The site on this YCII-related domain-containing protein posed a mixed chemical problem: a binder had to cover nonpolar helix and strand surfaces while accommodating an acidic loop beside them. Binding effects and structures were predicted by computation, with no experimental measurements.

Target sequence: MTQYLLAVHHSEDDETPSPDEMQKAYRQVDEFNKELQASGAWVFAGGLHPPSSATVVRSQGGDVLTTDGPFAETKEQLGGFWIIEVADLDAALSWAGKASAACMGPVEVRPFQEEPDA

Starting nanobody: QVQLQESGGGLVQAGGSLRLSCAASGSTDNILLQGWYRQAPGKEREFVATITNNDTIKYADSVKGRFTISRDNAKNTVYLQMNSLKPEDTAVYYCAVLSPSEFSFLGFDPYWGQGTQVTVSS

Predicted starting complex, target first:
């Protein structure tokens, strides 16, 4: 079993949706989350505050430096994610397809590194 | 969040006029879109009119030339002036607001009023 990140990004170029479209997306995501939990593949999911709430911290030469804002200044920023545990990438991509349909947007799939065993 | 208070519905004869109001309260500083939707018995809710924070206005084809959406930013209130009303306009009218989400995958939060009844008699 391997863990995968399913990440949702928002683009500055996206048009403002209608209230109806957003209400539908919230219902679809709620149903997707229930299905994912019932399958046993759910590990964690969460939405993030906007990129303006981010802070970058660097330790350089014995100093700690902080910079307001996200790590990269891009048009697309991480909005939220799921962490799932499934048998392989094919299973993760199947769930990601459902996630993408539910949130009406692209979902990035990235596997977690395996932890070293003793 | 945003709380919405609708008013101005009622019974009116065909050809008459009504003005609906929707006052928004709570976290209103970042409202992106305000509008009106309606639902007749046994039908799905349908779009009527919207106005964005940039003053872009859209109307459903069935109401163009008869309905006018406007807002008063000082009162956080959106209005729908309904003229030349027809029996087909009979429905529950819902106020809607879209704001940026503080805590969501989807980036936006929709808010809906409880609805106000408009009845147009022949």
């Amino acid at each position: 079993m391997t863990q995968y990140l399913l990440a949702v990004h928002h683009s500055e170029d996206d048009e403002t949706p209608s209230p109806d479209e957003m209400q539908k997306a919230y219902r679809q995501v709620d149903e997707f989350n229930k299905e994912l939990q019932a399958s046993g593949a759910w590990v964690f999911a969460g939405g993030l505050h906007p990129p303006s709430s981010a802070t970058v911290v660097r330790s350089q030469g014995g100093d700690v430096l902080t910079t307001d804002g996200p790590f990269a200044e891009t048009k697309e920023q991480l909005g939220g994610f799921w962490i799932i545990e499934v048998a392989d990438l094919d299973a993760a991509l199947s769930w990601a397809g459902k996630a993408s349909a539910a949130c009406m947007g692209p979902v990035e799939v990235r596997p977690f590194q395996e932890e070293p065993d003793a | 969040q945003v709380q919405l208070q609708e008013s101005g519905g009622g019974l009116v004869q065909a050809g008459g006029s009504l003005r609906l109001s929707c006052a928004a309260s709570g976290s209103t500083d970042n409202i992106l879109l305000q509008g009106w939707y309606r639902q007749a018995p046994g039908k799905e809710r349908e779009f009527v009119a919207t106005i964005t924070n940039n003053d872009t206005i859209k109307y459903a084809d069935s109401v163009k030339g008869r309905f006018t959406i406007s807002r008063d930013n000082a009162k956080n209130t959106v209005y729908l002036q309904m003229n030349s009303l027809k029996p087909e306009d009979t429905a529950v009218y819902y106020c809607a607001v879209l704001s940026p989400s503080e805590f969501s995958f989807l980036g936006f939060d929709p808010y809906w009023g409880q609805g106000t009844q408009v009845t147009v008699s022949s």

Numbering runs sequentially along each chain, not by an antibody scheme. All swaps were in the nanobody, and each variant was compared with the parent sequence, the best design up to that point. At the start, CDR3 made most of the contacts, helped by CDR1 and the framework.

## Positions 32, 55 and 108

In Leu32Lys/Asp55Gly/Phe108Trp, only the old Phe108 in CDR3 had steady contacts, chiefly with target Pro17 and Met22. The variant was predicted to bind worse. Trp108 also reached target Thr16, while binder Phe103 lost its packing on target His49. These contacts did not clearly explain the decline.

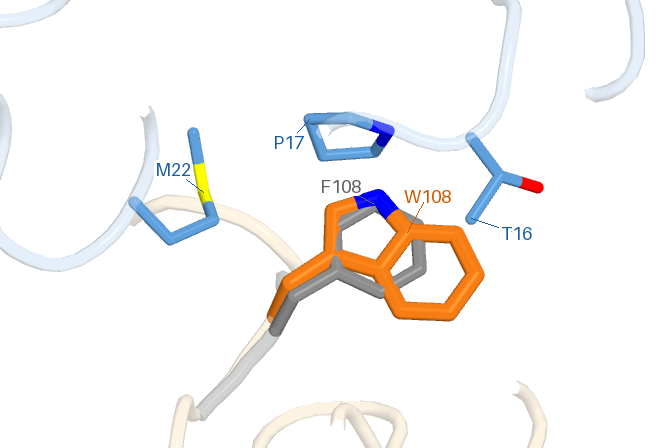
Phe108Trp beside target Thr16, Pro17 and Met22, with the old side chain gray, the new one orange and the target blue. Dashes in these pictures mark polar contacts in a single prediction; the text counts only contacts that most of the models share.

## Positions 98, 107 and 109

Leu98Asp/Gly107Phe/Asp109Phe replaced a leucine lying against target Pro17, Pro19 and Met22, a glycine grazing His10, and an aspartate hydrogen-bonded to Tyr26. The predicted effect was strongly negative, and the nanobody could not be placed reliably. Burying a charge against nonpolar residues was one plausible cause.

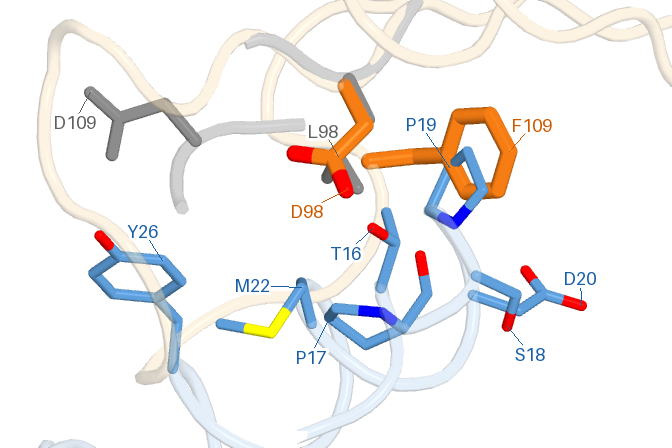
Leu98Asp and Asp109Phe laid onto the parent's pose, near target Pro17, Pro19, Met22 and Tyr26.

## Positions 105, 109 and 110

Before Phe105Leu/Asp109Phe/Pro110Met, Phe105 covered target strand residues Gly46, Gly47, Gly80, Phe81 and Trp82. Asp109 bonded to target Tyr26, and Pro110 rested on that residue's helix. A much weaker binder was expected, and no dependable pose emerged. Leucine may have covered the glycine-rich surface less well than a flat ring.

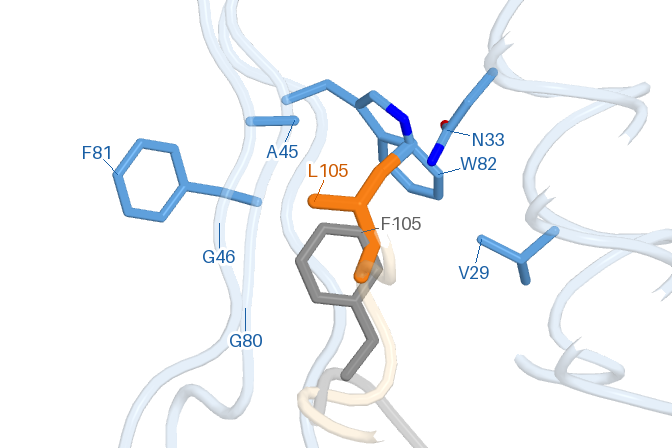
Phe105Leu near target Gly46, Gly80, Phe81 and Trp82.

## Positions 104, 108 and 110

Ser104Pro/Phe108Leu/Pro110Phe altered three residues that all contacted target Tyr26, with Phe108 and Pro110 also touching Met22. This variant was predicted to bind far more weakly, its placement uncertain. Proline restricts the backbone and lacks an amide hydrogen, so it may have distorted CDR3, though it was not tested alone.

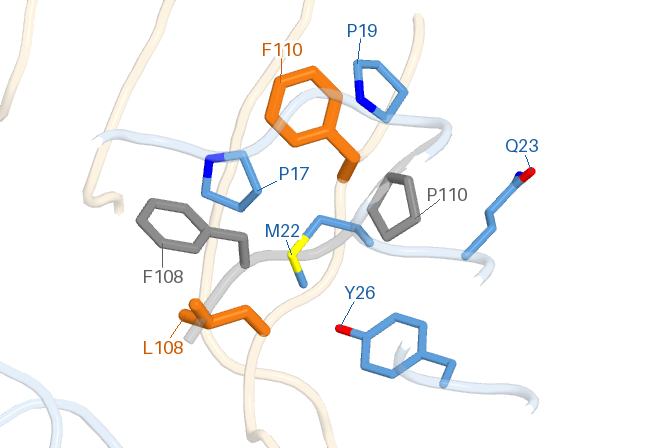
Pro110Phe and Phe108Leu near target Pro19, Met22 and Tyr26.

## Positions 100, 103 and 110

In Pro100Arg/Phe103Gly/Pro110Leu, the old Pro100 had no steady partner, Phe103 lay against target His49, and Pro110 touched Pro19, Met22, Gln23 and Tyr26. The variant was predicted to bind better and became the parent sequence.

Leu110 kept that packing and added a backbone hydrogen bond to target Tyr26. Arg100 and Gly103 made only light contacts. In the framework, Tyr37 gained a hydrogen bond to target Asp20, while Arg45 lost its salt bridge there. Removing two prolines may have let CDR3 settle differently.

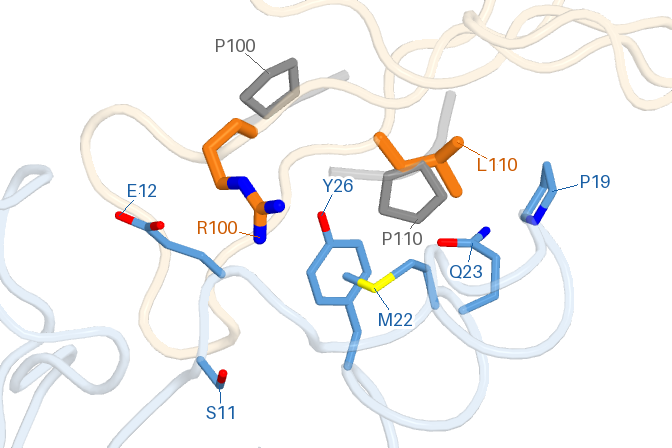
Pro110Leu and Pro100Arg with target Ser11, Glu12, Met22 and Tyr26.

## Position 104

Ser104Gly removed a side chain that by then only brushed target Leu48 and Gly79. The predicted effect was strongly positive, and the swap was carried forward. Gly104 formed backbone-to-backbone hydrogen bonds with both residues, and its backbone also bonded to target His10. Glycine's small size and flexibility probably let the two main chains meet.

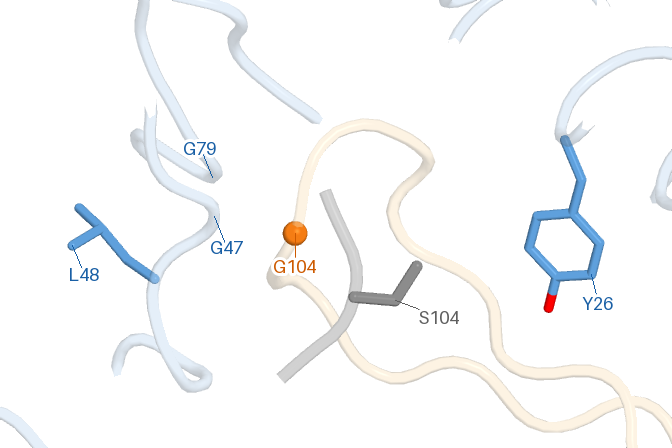
Ser104Gly near target Gly47, Leu48 and Gly79.

## Positions 100 and 109

Arg100Asn/Asp109Ile replaced an arginine now hydrogen-bonded to the backbone of target Ser11 and Glu12, and an aspartate scarcely touching Tyr26. Binding was predicted to be much worse. Asn100 only grazed target Pro50, and Ile109 added no contact. The short, neutral asparagine probably could not hold the acidic loop.

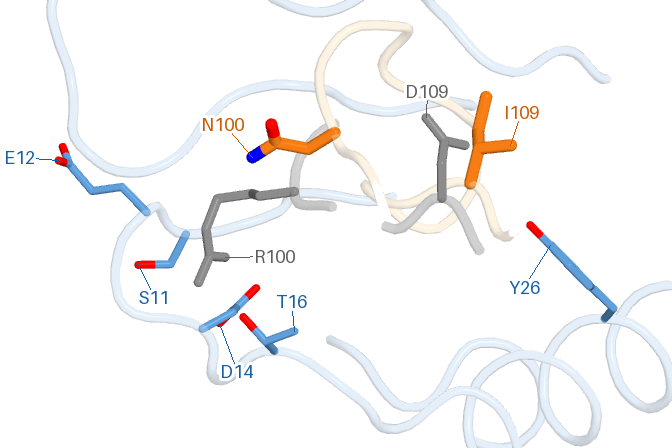
Arg100Asn and Asp109Ile with target Ser11, Glu12 and Tyr26.

## Positions 56, 103 and 106

Before Thr56Arg/Gly103Arg/Leu106Phe, Thr56 in CDR2 had no lasting contact and Gly103 skimmed target Leu48 to Pro50. Leu106 nestled among target Met22, Ala25, Tyr26, Val29 and Cys103. A far weaker binder was expected. Phe106 kept those partners, but binder Gly104 lost its bond to target Gly79, and Phe105 lost target Val29. Added bulk on either side may have displaced them.

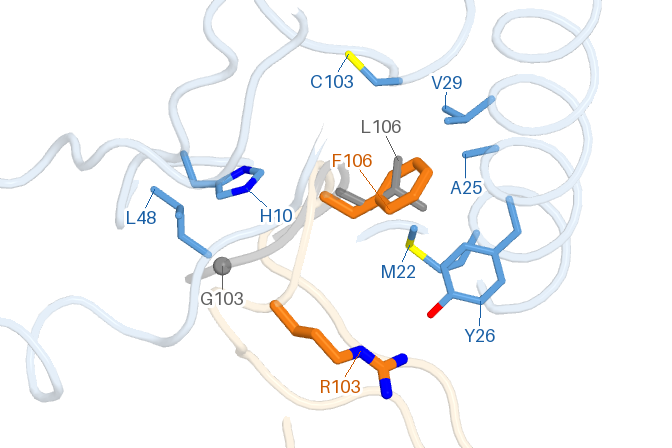
Leu106Phe and Gly103Arg near target Tyr26, Val29 and Leu48.

## Positions 50, 106 and 109

Thr50Leu/Leu106Phe/Asp109Gln changed the same packed leucine, plus residues lightly touching target Pro19 and Tyr26, respectively. The predicted effect was negative. Gln109 hydrogen-bonded to target Tyr26, but binder Tyr37 lost its bond to target Asp20. Phe105 again lost target Val29, suggesting that a ring at 106 crowded its neighbor.

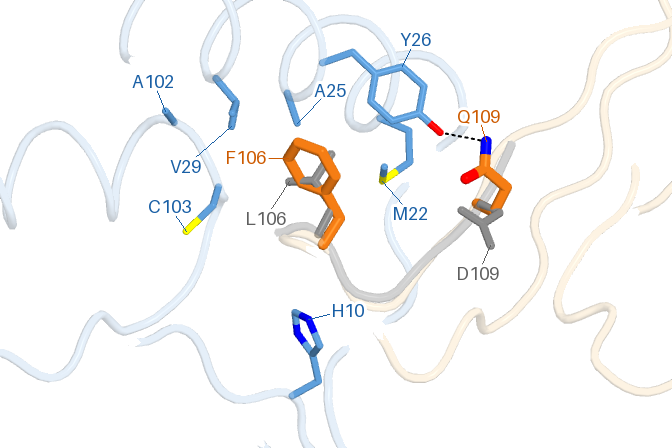
Leu106Phe and Asp109Gln near target Ala25, Tyr26 and Val29.

## Position 98

Leu98Phe enlarged a side chain resting on target Pro17 and Met22. This single swap was predicted to bind far worse and left no trustworthy pose. The space was probably too tight for a rigid ring.

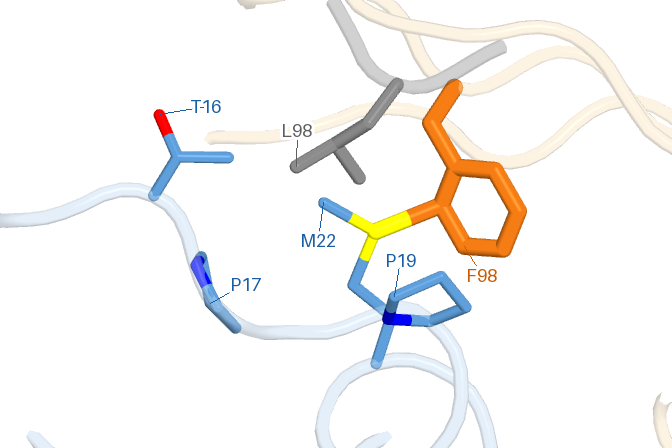
Leu98Phe near target Pro17, Pro19 and Met22.

## Positions 55, 98 and 106

Asp55Gly/Leu98Val/Leu106Gly changed an aspartate without steady contacts and the leucines flanking target Met22. The variant was predicted to bind much more weakly. Val98 packed against target Thr16 and Pro19, while Gly106 merely brushed His10. Emptying the nonpolar pocket around target Ala25 and Tyr26 was the likeliest cost.

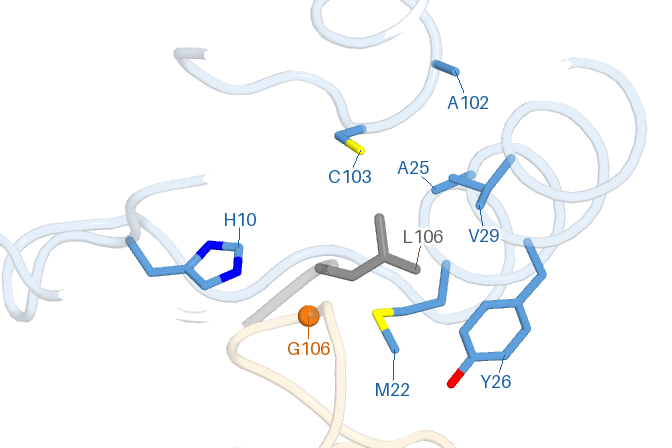
Leu106Gly with target Met22, Ala25, Tyr26 and Cys103.

## Positions 32, 98 and 108

In Leu32Lys/Leu98Val/Phe108Trp, the old Leu32 and Phe108 now touched target Thr16, while Leu98 and Phe108 shared Pro17 and Met22. This combination was expected to be a stronger binder and became the parent sequence.

Lys32 kept its contact. Val98 added target Thr16 and Pro19, Trp108 added Asp14 and Glu15, and binder Arg100 gained a salt bridge to target Asp14. Each swap had appeared in a losing variant, so context mattered. Perhaps the smaller valine made room for tryptophan.

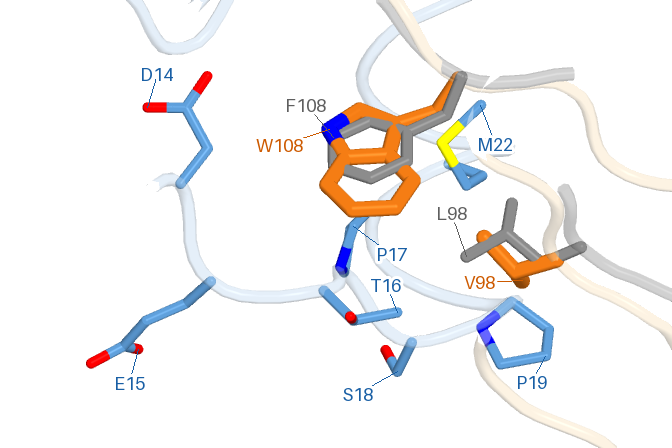
Phe108Trp and Leu98Val beside target Asp14 to Pro19 and Met22.

## Positions 102 and 109

Glu102Trp/Asp109Met replaced two acids with only glancing contacts, Glu102 at target His10, Pro50 and Pro51, and Asp109 at Met22 and Tyr26. The variant was predicted to bind more tightly, and both swaps were kept. Trp102 lay against target His10, Ser11 and Glu12, while Met109 stayed peripheral. The added packing and reduced negative charge may both have suited this acidic site.

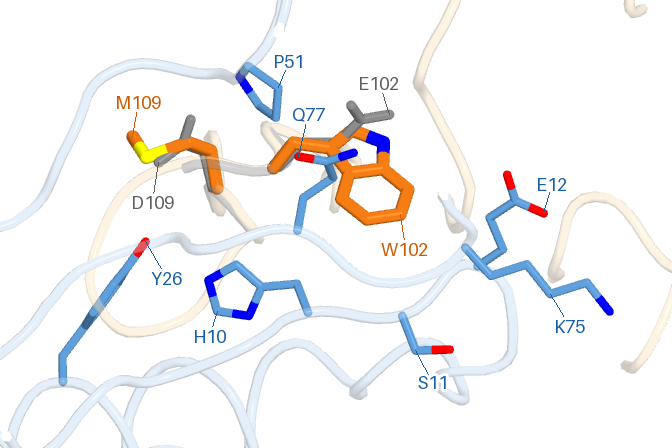
Glu102Trp and Asp109Met with target His10, Ser11, Glu12 and Tyr26.

## Positions 100, 103 and 108

Before Arg100Lys/Gly103Leu/Trp108Gln, Arg100 held target Ser11 and Asp14, Gly103 skimmed Leu48 to Pro50, and Trp108 covered Asp14 to Pro17 and Met22. The predicted effect was strongly negative. Lys100 kept the salt bridge, and Leu103 packed against target His49 and Pro50. However, Gln108 retained only target Pro17 and Met22, and binder Gly104 lost its bond to target Gly79. Either loss could have contributed.

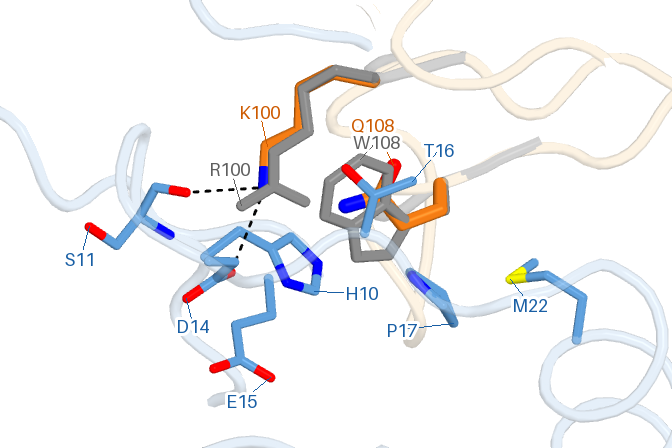
Trp108Gln and Arg100Lys near target Ser11, Asp14, Pro17 and Met22.

## Positions 98, 103 and 107

Val98Phe/Gly103Leu/Gly107Asp replaced the valine packed against target Pro17, Pro19 and Met22, the lightly touching Gly103, and a glycine whose backbone bonded to target His10. Much weaker binding was predicted, without a reliable pose. Crowding was plausible, since phenylalanine at 98 had already been enough to unsettle an earlier parent.

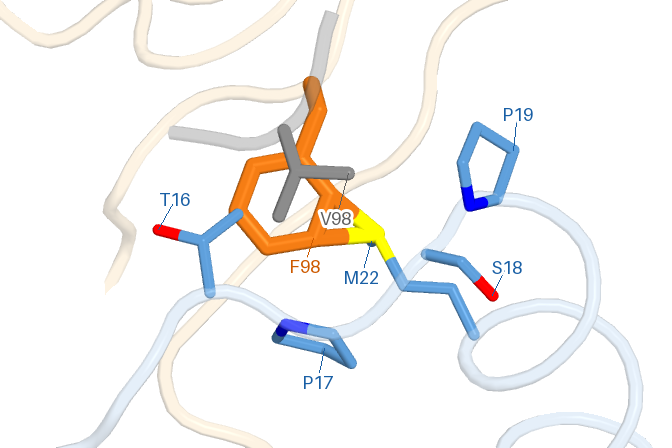
Val98Phe near target Thr16, Pro17, Pro19 and Met22.

## Positions 102, 103 and 108

Trp102Glu/Gly103Arg/Trp108Phe changed both tryptophans covering the target stretch from His10 to Pro17, along with the glycine beside target His49. The variant was predicted to bind far worse. Glu102 made only faint contacts, and Phe108 lost target Glu15. Binder Gly104 lost its bonds to target His10, Leu48 and Gly79, again suggesting that a large side chain at 103 disturbed this pairing.

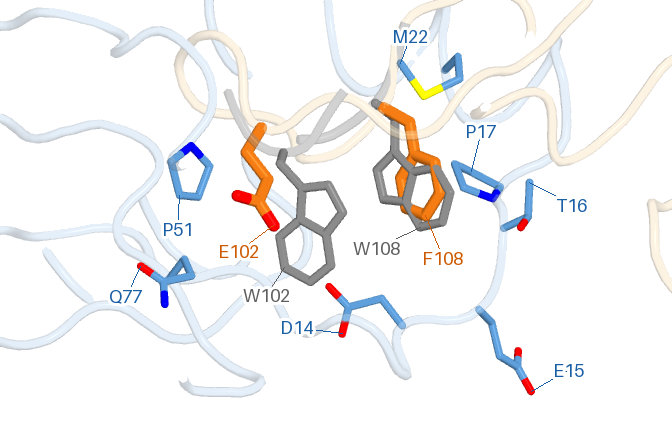
Trp108Phe and Trp102Glu with target Asp14 to Pro17 and Pro51.

## What the predictions favor

The best design came from the Glu102Trp/Asp109Met variant. It had a confidently modelled interface and was predicted to bind far better than the start.

Final sequence: QVQLQESGGGLVQAGGSLRLSCAASGSTDNIKLQGWYRQAPGKEREFVATITNNDTIKYADSVKGRFTISRDNAKNTVYLQMNSLKPEDTAVYYCAVVSRSWGGFLGWMLYWGQGTQVTVSS

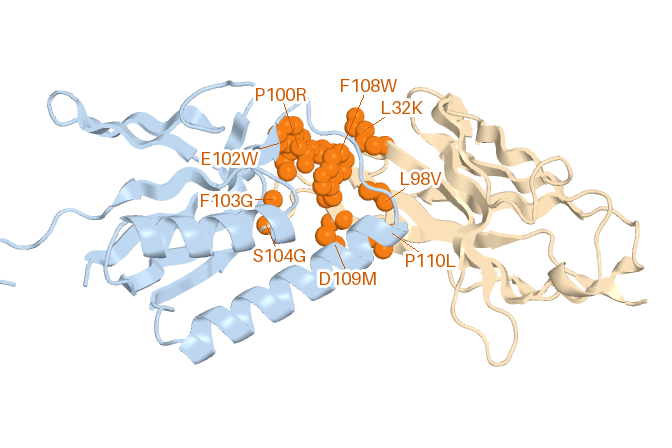
The final complex, with the target pale blue, the binder pale orange and the side chains that differ from the start as orange spheres.

The predictions favored a CDR3 that brought its backbone close to the target's strands. Gly104 had the clearest support, as the only gain from an isolated swap. Binder Phe105 supplied a flat ring over target Gly46 and Gly80, while Val98, Leu106 and Leu110 offered moderately sized aliphatic side chains to the helix spanning target Pro19 to Tyr26. Along the acidic loop, the favored combination was a long, positive Arg100 and broad tryptophan rings at 102 and 108.

The predictions argued most directly against phenylalanine at 98. Variants that replaced Gly103 or Gly107, enlarged or removed the side chain at 106, or put asparagine at 100 also fared poorly, although those swaps always came with others.